# A helical minibinder against a Saprospirales PilT domain protein

## The starting interface

The starting design is a 94-residue helical minibinder directed at a PilT protein domain protein from Saprospirales. All structures and outcomes here are computed predictions, and no binding has been measured.

Target: MKIFLDSGVLIEYEKQTKTELLQKLVQSNHQILINPIVASEYLYQLLGILDGRSPMSICESGKINEVLSLHDTKTFLTGFQFLAIPEDALPLSVDFMKKHNLLPNDALILASCKLQEVKVLASYDSDFYHSCAAEGIQLITKVSDLG

Starting design: DEDDEEIIEEVAELLEEIARQFRRNPEEVNEIVEELGLPGEQELILYAMLRGRNGRLFSREELRRILRRNPKLFRDPRFRRAVRELLERLRRRQ

A model of the two together, with the target as the first chain:
């Protein structure tokens, strides 16, 4: 089964605040999918998690290499299947922003799931509660949702 | 160096077989991994190596490259013992 992973699931794992959902997902036979939106959000937040300063401050000090050397980010992300964003996701994401009152990244994630026929999204974001249901996408927010 | 490469080759060979078992029966692998008590960061990297990429298992050479990037992992005798024990237990269940 294909499960799209929102960046919040990765980020909360890295913070060690919510770990069980990602742990169960990586232990499964499911295809766990991310895309450039999720990867970008995760990498941005990871810098702050690893160092404590804002990502802007880390960049301005020339320290990104040093900070990322604390984490094997490449191997971690390799465990997920990386999908390109389809061209049609742009206009559909604007439609979803209007239809579901979503901010752009959430709208792009929902549009990508729809266009790429990924029927399951793992996320802690309550903005997906109604929007996923309206678009026929199952939202998984906790381990018990996996069955 | 040469000692590292011997360790990497051994561990990659074991991981390649464990990954095939994981694909067939992830619950069996998961039960054993839970009992082995690996540190969380080692466990997550282990599962990344077992899952492969894009629905395909990693080749032995790909596993070697991942291990070369992780010297603290393959040099840790606890990790090496865990990988050996994992495969040993999987073989006994077959």

The binder spans two patches of the target. At the first, where a target helix runs into a loop, binder Tyr47 rests against Val26 and Gln27, and binder Arg51 hydrogen-bonds to the backbone. Binder Phe22, Arg23, Pro26 and Asn30 line the same stretch. At the second, binder Ile45, Arg53, Phe58, Ile66, Arg69 and Asn70 meet target residues between Asp72 and Thr78. Binder Leu44 bridges the two, touching target Tyr13, Val26 and Phe76.

Each candidate carries one or more swaps in the binder and is compared with the parent, the best design up to that point.

## The binder's outer helices and central face

P77E replaces a proline in binder helix 6 that has no lasting contact with the target. The variant's predicted grip is no tighter or looser than before. Glu77 also stays clear of the target, which probably explains the indifference, and the parent stands.

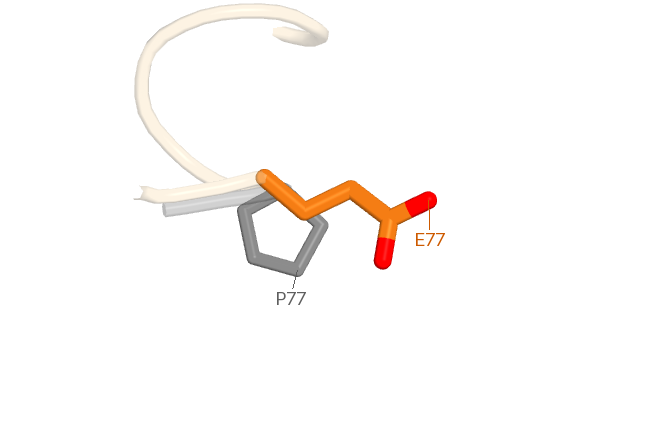
P77E, with no target residue near enough to draw; close-ups show the old side chain in gray, the new one in orange and target residues in blue. Here and below, any dashes link polar atoms that lie close in one sampled model; the discussion ignores those that don't recur across predictions.

F22M+P26S+N30T+R51L alters binder residues that touch target Gln27 (Phe22, Asn30), Asn29 (Pro26) and the backbone of Val26, Ser28 and His30 (Arg51). This binder is predicted to bind far more weakly than the parent. It has no reliable placement on the target. Leucine cannot supply the arginine's hydrogen bonds, a plausible cause, although the other swaps may contribute.

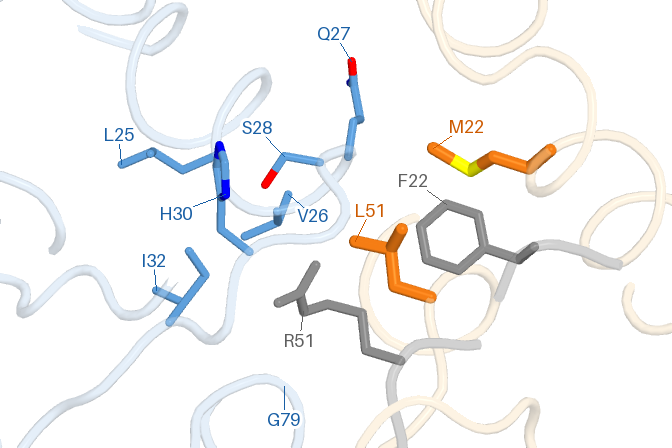
R51L and F22M, with target residues including Val26, Gln27, Ser28 and His30.

R23T changes a helix 1 residue whose backbone hydrogen-bonds to target Asn29. Its computed affinity comes out about even with the parent's. Thr23 only grazes Asn29, and binder Arg53 loses touch with target Thr78, so both contacts appear dispensable. The swap is not kept.

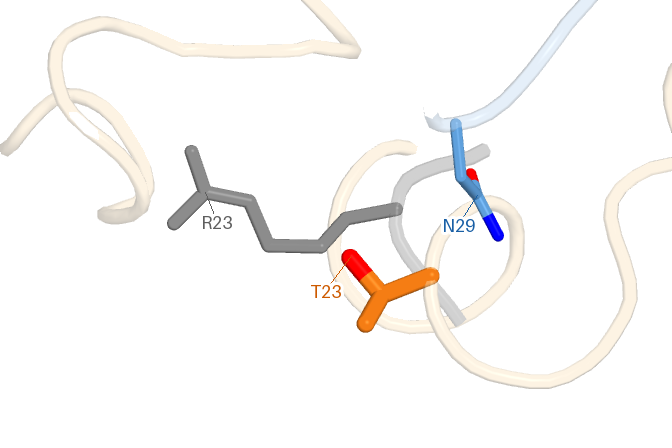
R23T beside target Asn29.

P26R+L44V+R51K+F74Y changes the proline beside target Asn29, the bridging leucine, the backbone-binding arginine and a phenylalanine with no steady target contact. The modelled grip is far tighter than before, and this candidate becomes the parent.

The binder shifts on the target. Arg26 lies against target Ser28 and Asn29, while Val44 gives up Tyr13 and touches Val26, Phe76, Gly79 and Phe80. Lys51 keeps the backbone hydrogen bonds and adds one to Leu25, and Tyr74 remains off the interface. Binder Glu41, Ile45 and Ala48 gain contacts with target Phe76, Thr78 and Gly79, respectively, as those of Phe22, Arg53 and Ile66 fade. The smaller valine may let helix 3 settle closer, but no swap can be credited alone.

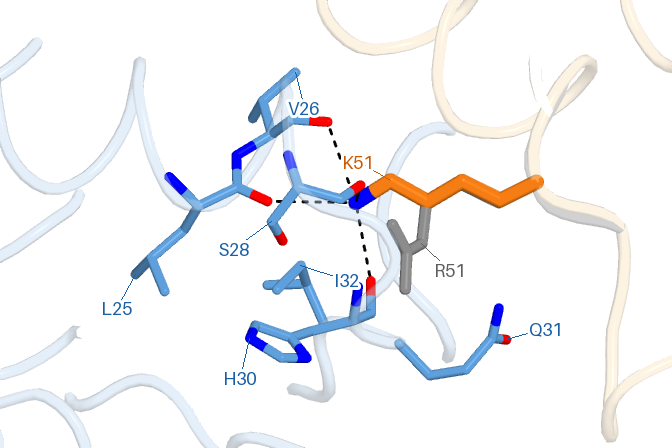
R51K, with the old binder laid onto the new pose, near target Leu25, Val26, Ser28 and His30.

## The target's Leu25–Gln31 segment

F22H+R26N+N30S+K51I changes the binder's Phe22, now only brushing this segment, along with Arg26 at Ser28 and Asn29, Asn30 at Gln27, and Lys51 at the backbone. The candidate is expected to bind far more weakly than the parent, and no dependable pose emerges. A lysine ammonium group suits the carbonyl oxygens typically exposed at a helix end. Isoleucine offers them nothing, which may account for much of the loss.

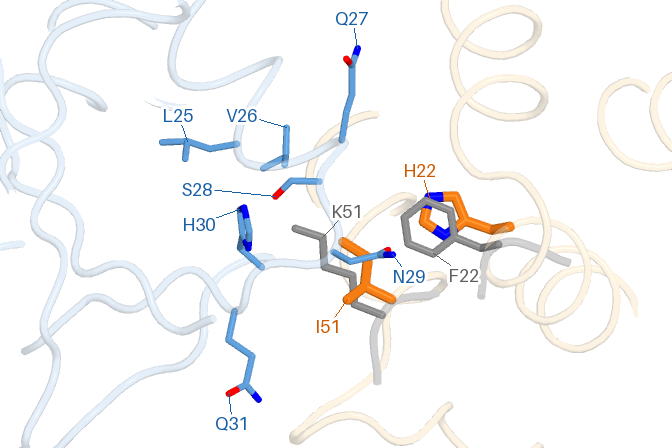
K51I and F22H, with the target segment from Leu25 to Gln31.

Y47F+A48S+K51M+N70V affects Tyr47's contact with target Val26 and Gln27, Ala48's with Gly79, Lys51's backbone bonds, and Asn70's hydrogen bond, now to Thr75. Predicted affinity comes out far behind the parent's, with the binder's position unresolved. Methionine approximates lysine's length without its charge, hinting that shape is insufficient at position 51, though the accompanying swaps cloud that reading.

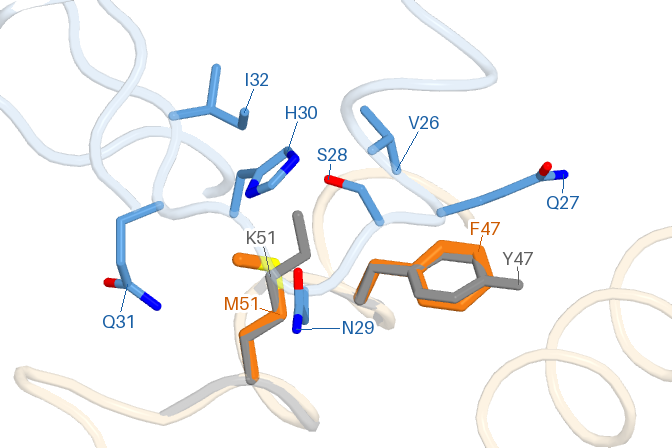
K51M and Y47F, laid onto the parent's pose, with target residues including Val26, Gln27, Ser28 and His30.

G52I replaces a binder loop glycine whose backbone hydrogen-bonds to target Gln31. The predicted grip is looser than before. Ile52 makes only glancing contact with Gln31, and the bond is gone. Glycine probably permits a backbone turn that a β-branched residue resists.

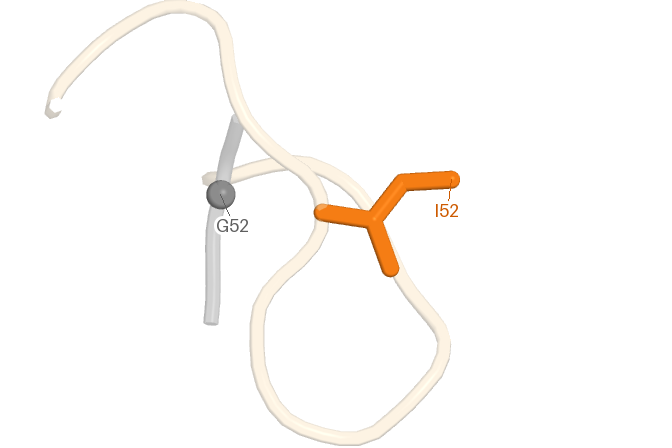
G52I, with no target residue near enough to draw.

F22S+Y47K+K51L+R53Y changes the marginal Phe22, Tyr47 on target Val26 and Gln27, the backbone-binding Lys51, and Arg53, now against target Gln81. This binder is modelled as binding far more weakly than the parent and finds no settled position. Losing the aromatic ring and the hydrogen-bond donor together likely leaves little hold on this segment.

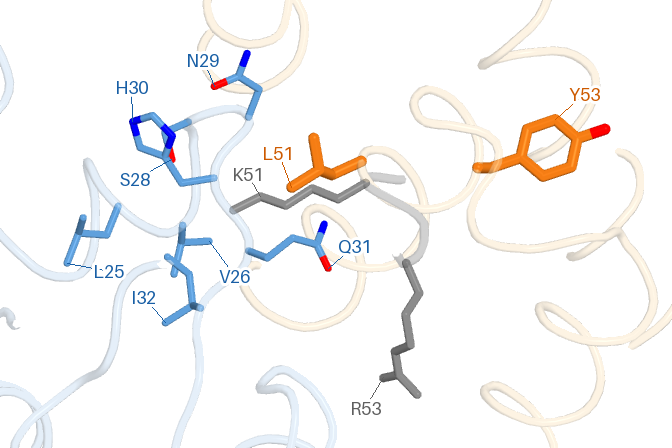
K51L and R53Y, laid onto the parent's pose, with target residues including Leu25, Val26, His30 and Gln31.

## Along binder helix 3

E34D+E41F+I45D+K72N replaces Glu34, hydrogen-bonded to target Gln27; Glu41, against Asp72 and Phe76; Ile45, against Thr75 and Thr78; and Lys72, against Asp72. Computed affinity falls far behind the parent's, and the complex is not reliably placed. Asp45 would put a charge where a hydrocarbon side chain covers the threonines, and Phe41 adds bulk, but the effects cannot be separated.

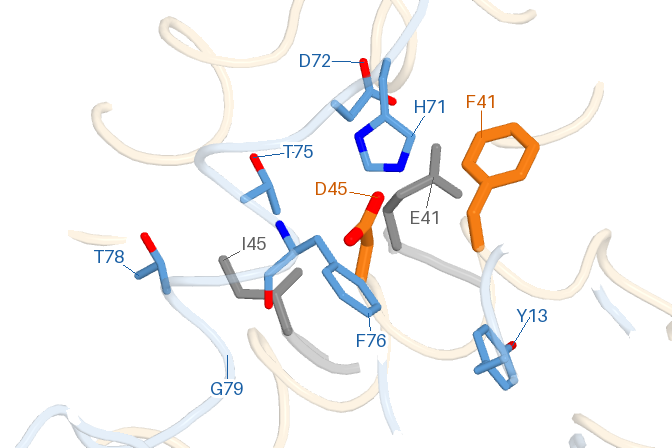
E41F and I45D, with target residues including Asp72, Thr75, Phe76 and Thr78.

Y47I alone replaces the ring resting on target Val26 and Gln27. The predicted grip is far looser than before, with no trustworthy pose. Because the swap is isolated, it shows how much the model depends on Tyr47. Isoleucine is hydrophobic, but probably lacks the reach and flat surface to cover both residues.

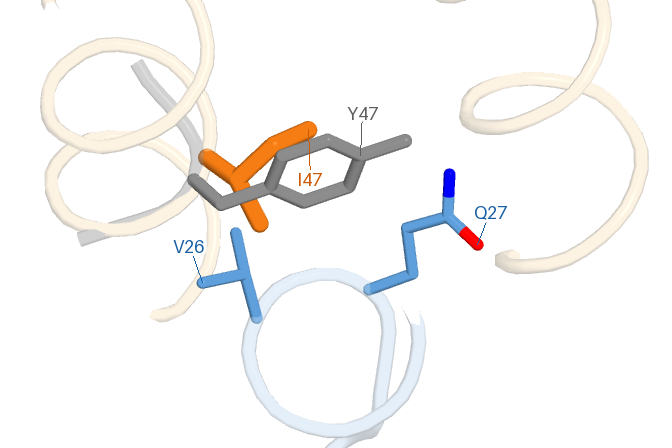
Y47I beside target Val26 and Gln27.

F22Y+K51E adds a hydroxyl to the phenylalanine skimming target Gln27 and Ser28, and reverses the charge facing the target backbone. This binder is expected to bind far more weakly than the parent, and its placement is uncertain. Glutamate is the likelier cause, since a carboxylate would repel carbonyl oxygens and cannot donate hydrogen bonds to them.

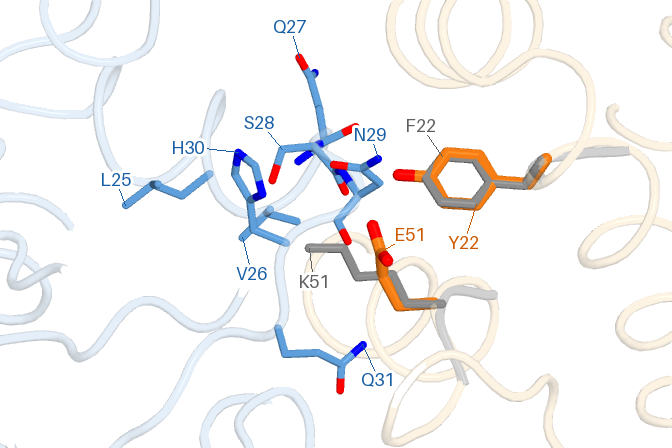
K51E and F22Y, laid onto the parent's pose, with the target segment from Leu25 to Gln31.

E41S+V44L+Y47K+N70S changes Glu41 at target Asp72 and Phe76, Val44 in the hydrophobic patch, Tyr47 at Val26 and Gln27, and Asn70 at Thr75. Modelled affinity comes out far behind the parent's, without a credible pose. The starting design accommodates Leu44, so the missing tyrosine is the stronger suspect.

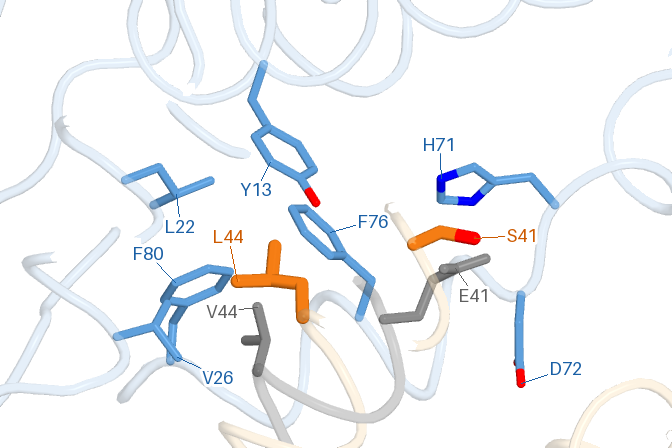
V44L and E41S, with target residues including Tyr13, Val26, Phe76 and Phe80.

R26P+Y47R+K51A+K72R restores the proline in place of the arginine on target Ser28 and Asn29, replaces the ring at Val26 and the backbone-binding lysine, and alters the lysine beside Asp72. The predicted grip is far looser than before, and no binding arrangement is well supported. The changes at positions 47 and 51 again offer the simplest explanation.

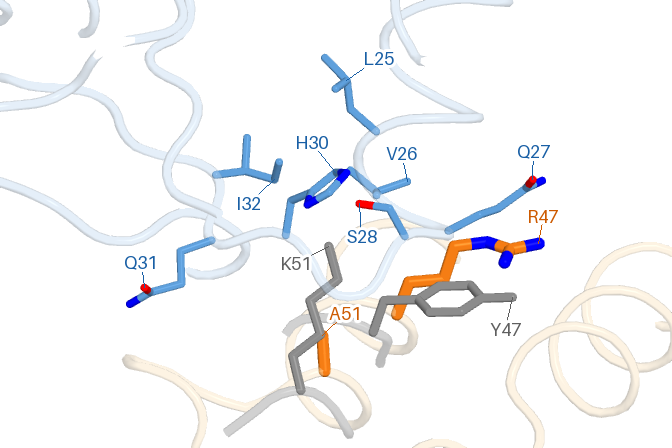
K51A and Y47R, with target residues including Leu25, Val26, Gln27 and His30.

## The rim of the interface

A48G+N54D removes the methyl group against target Gly79 and charges a loop residue that lightly touches target Lys2, Gln31 and Gln81. This binder is predicted to bind more strongly than the parent and replaces it. Asp54 forms a salt bridge with Lys2, Gly48 scarcely meets Gly79, and binder Glu41 gains a hydrogen bond to target His71. Either the charge pairing or the extra room beside Gly79 could be responsible.

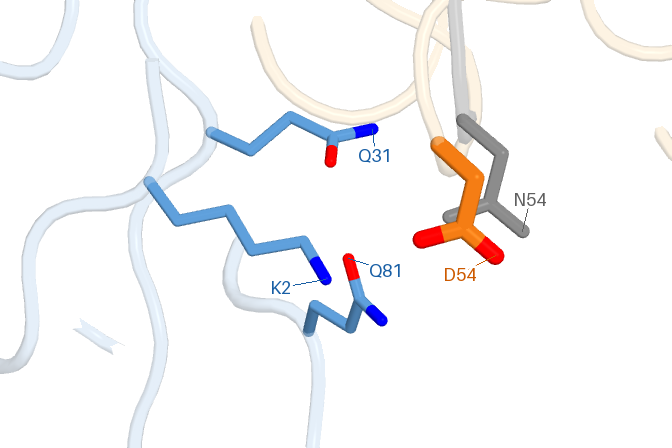
N54D with target Lys2, Gln31 and Gln81.

L73I changes a helix 5 residue that just brushes target Thr75. Computed affinity comes out about even, and the parent stays. Ile73 is equally peripheral. Binder Ile45 loses a contact with target Gly79 and the Asp54 salt bridge disappears, suggesting that neither is essential.

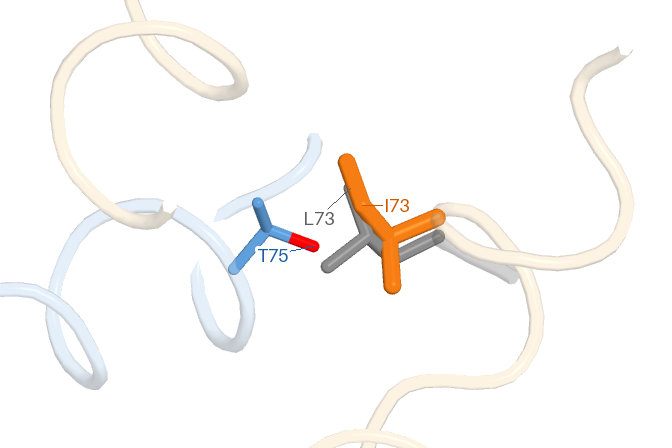
L73I beside target Thr75.

N70L replaces a loop asparagine that, in this parent, rests against target Thr78. The predicted grip is tighter than before, and the swap is carried forward. Leu70 spreads across target Lys74, Thr75 and Thr78, although binder Ile45 loses contact with Gly79. The threonine methyl groups and the lysine's hydrocarbon stem likely give leucine a nonpolar surface to cover.

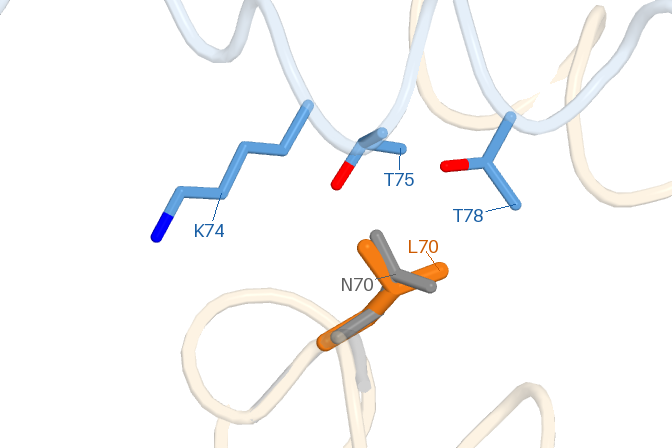
N70L with target Lys74, Thr75 and Thr78.

R53L+L70F replaces the arginine against target Gln81 and the leucine on Lys74, Thr75 and Thr78. This binder is expected to bind far more weakly than the parent, with no well-defined pose. The phenyl ring may be too bulky, or the loop may need Arg53; the pair does not distinguish these possibilities.

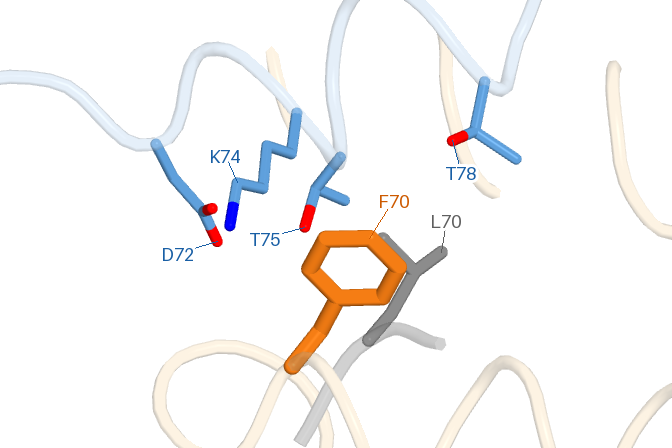
L70F with target Asp72, Lys74, Thr75 and Thr78.

## The resulting interface

The best design carries P26R+L44V+A48G+R51K+N54D+N70L+F74Y. It has a confidently modelled interface and is predicted to bind far more strongly than the starting design.

Final design: DEDDEEIIEEVAELLEEIARQFRRNREEVNEIVEELGLPGEQEVILYGMLKGRDGRLFSREELRRILRRLPKLYRDPRFRRAVRELLERLRRRQ

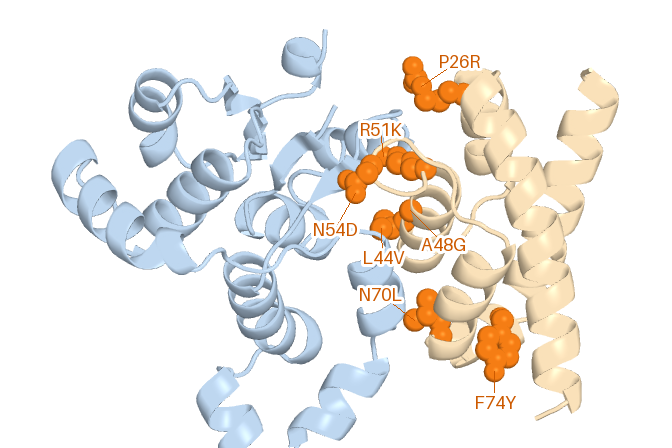
The final complex, with the target pale blue, the binder pale orange and side chains that differ from the start as orange spheres.

The predictions favor a binder that holds both target patches with helix 3. At the first patch, they favor tyrosine at binder position 47, covering target Val26 and Gln27, and a long, positive hydrogen-bond donor at 51. Lys51 reaches the backbone of target Leu25, Val26, Ser28 and His30. Every candidate lacking Tyr47, or lacking lysine or arginine at 51, loses its pose, though only Y47I is tested alone. Binder Arg26 and Asn30 flank this patch.

Toward the second patch, the predictions favor aliphatic side chains of modest size: Val44 against target Val26, Phe76, Gly79 and Phe80, Ile45 against Thr75 and Thr78, and Leu70 across Lys74, Thr75 and Thr78. Binder Glu41 hydrogen-bonds to target His71, despite lying near the like-charged Glu14, and Arg53 meets Gln81. Gly48 and Asp54 are favored as a pair, but the salt bridge to target Lys2 is not a steady feature of the final model.

The predictions argue against isoleucine at binder positions 47 and 52, and against nonpolar or acidic residues at 51. More tentatively, they disfavor a charge at 45 and an aromatic ring at 41 or 70.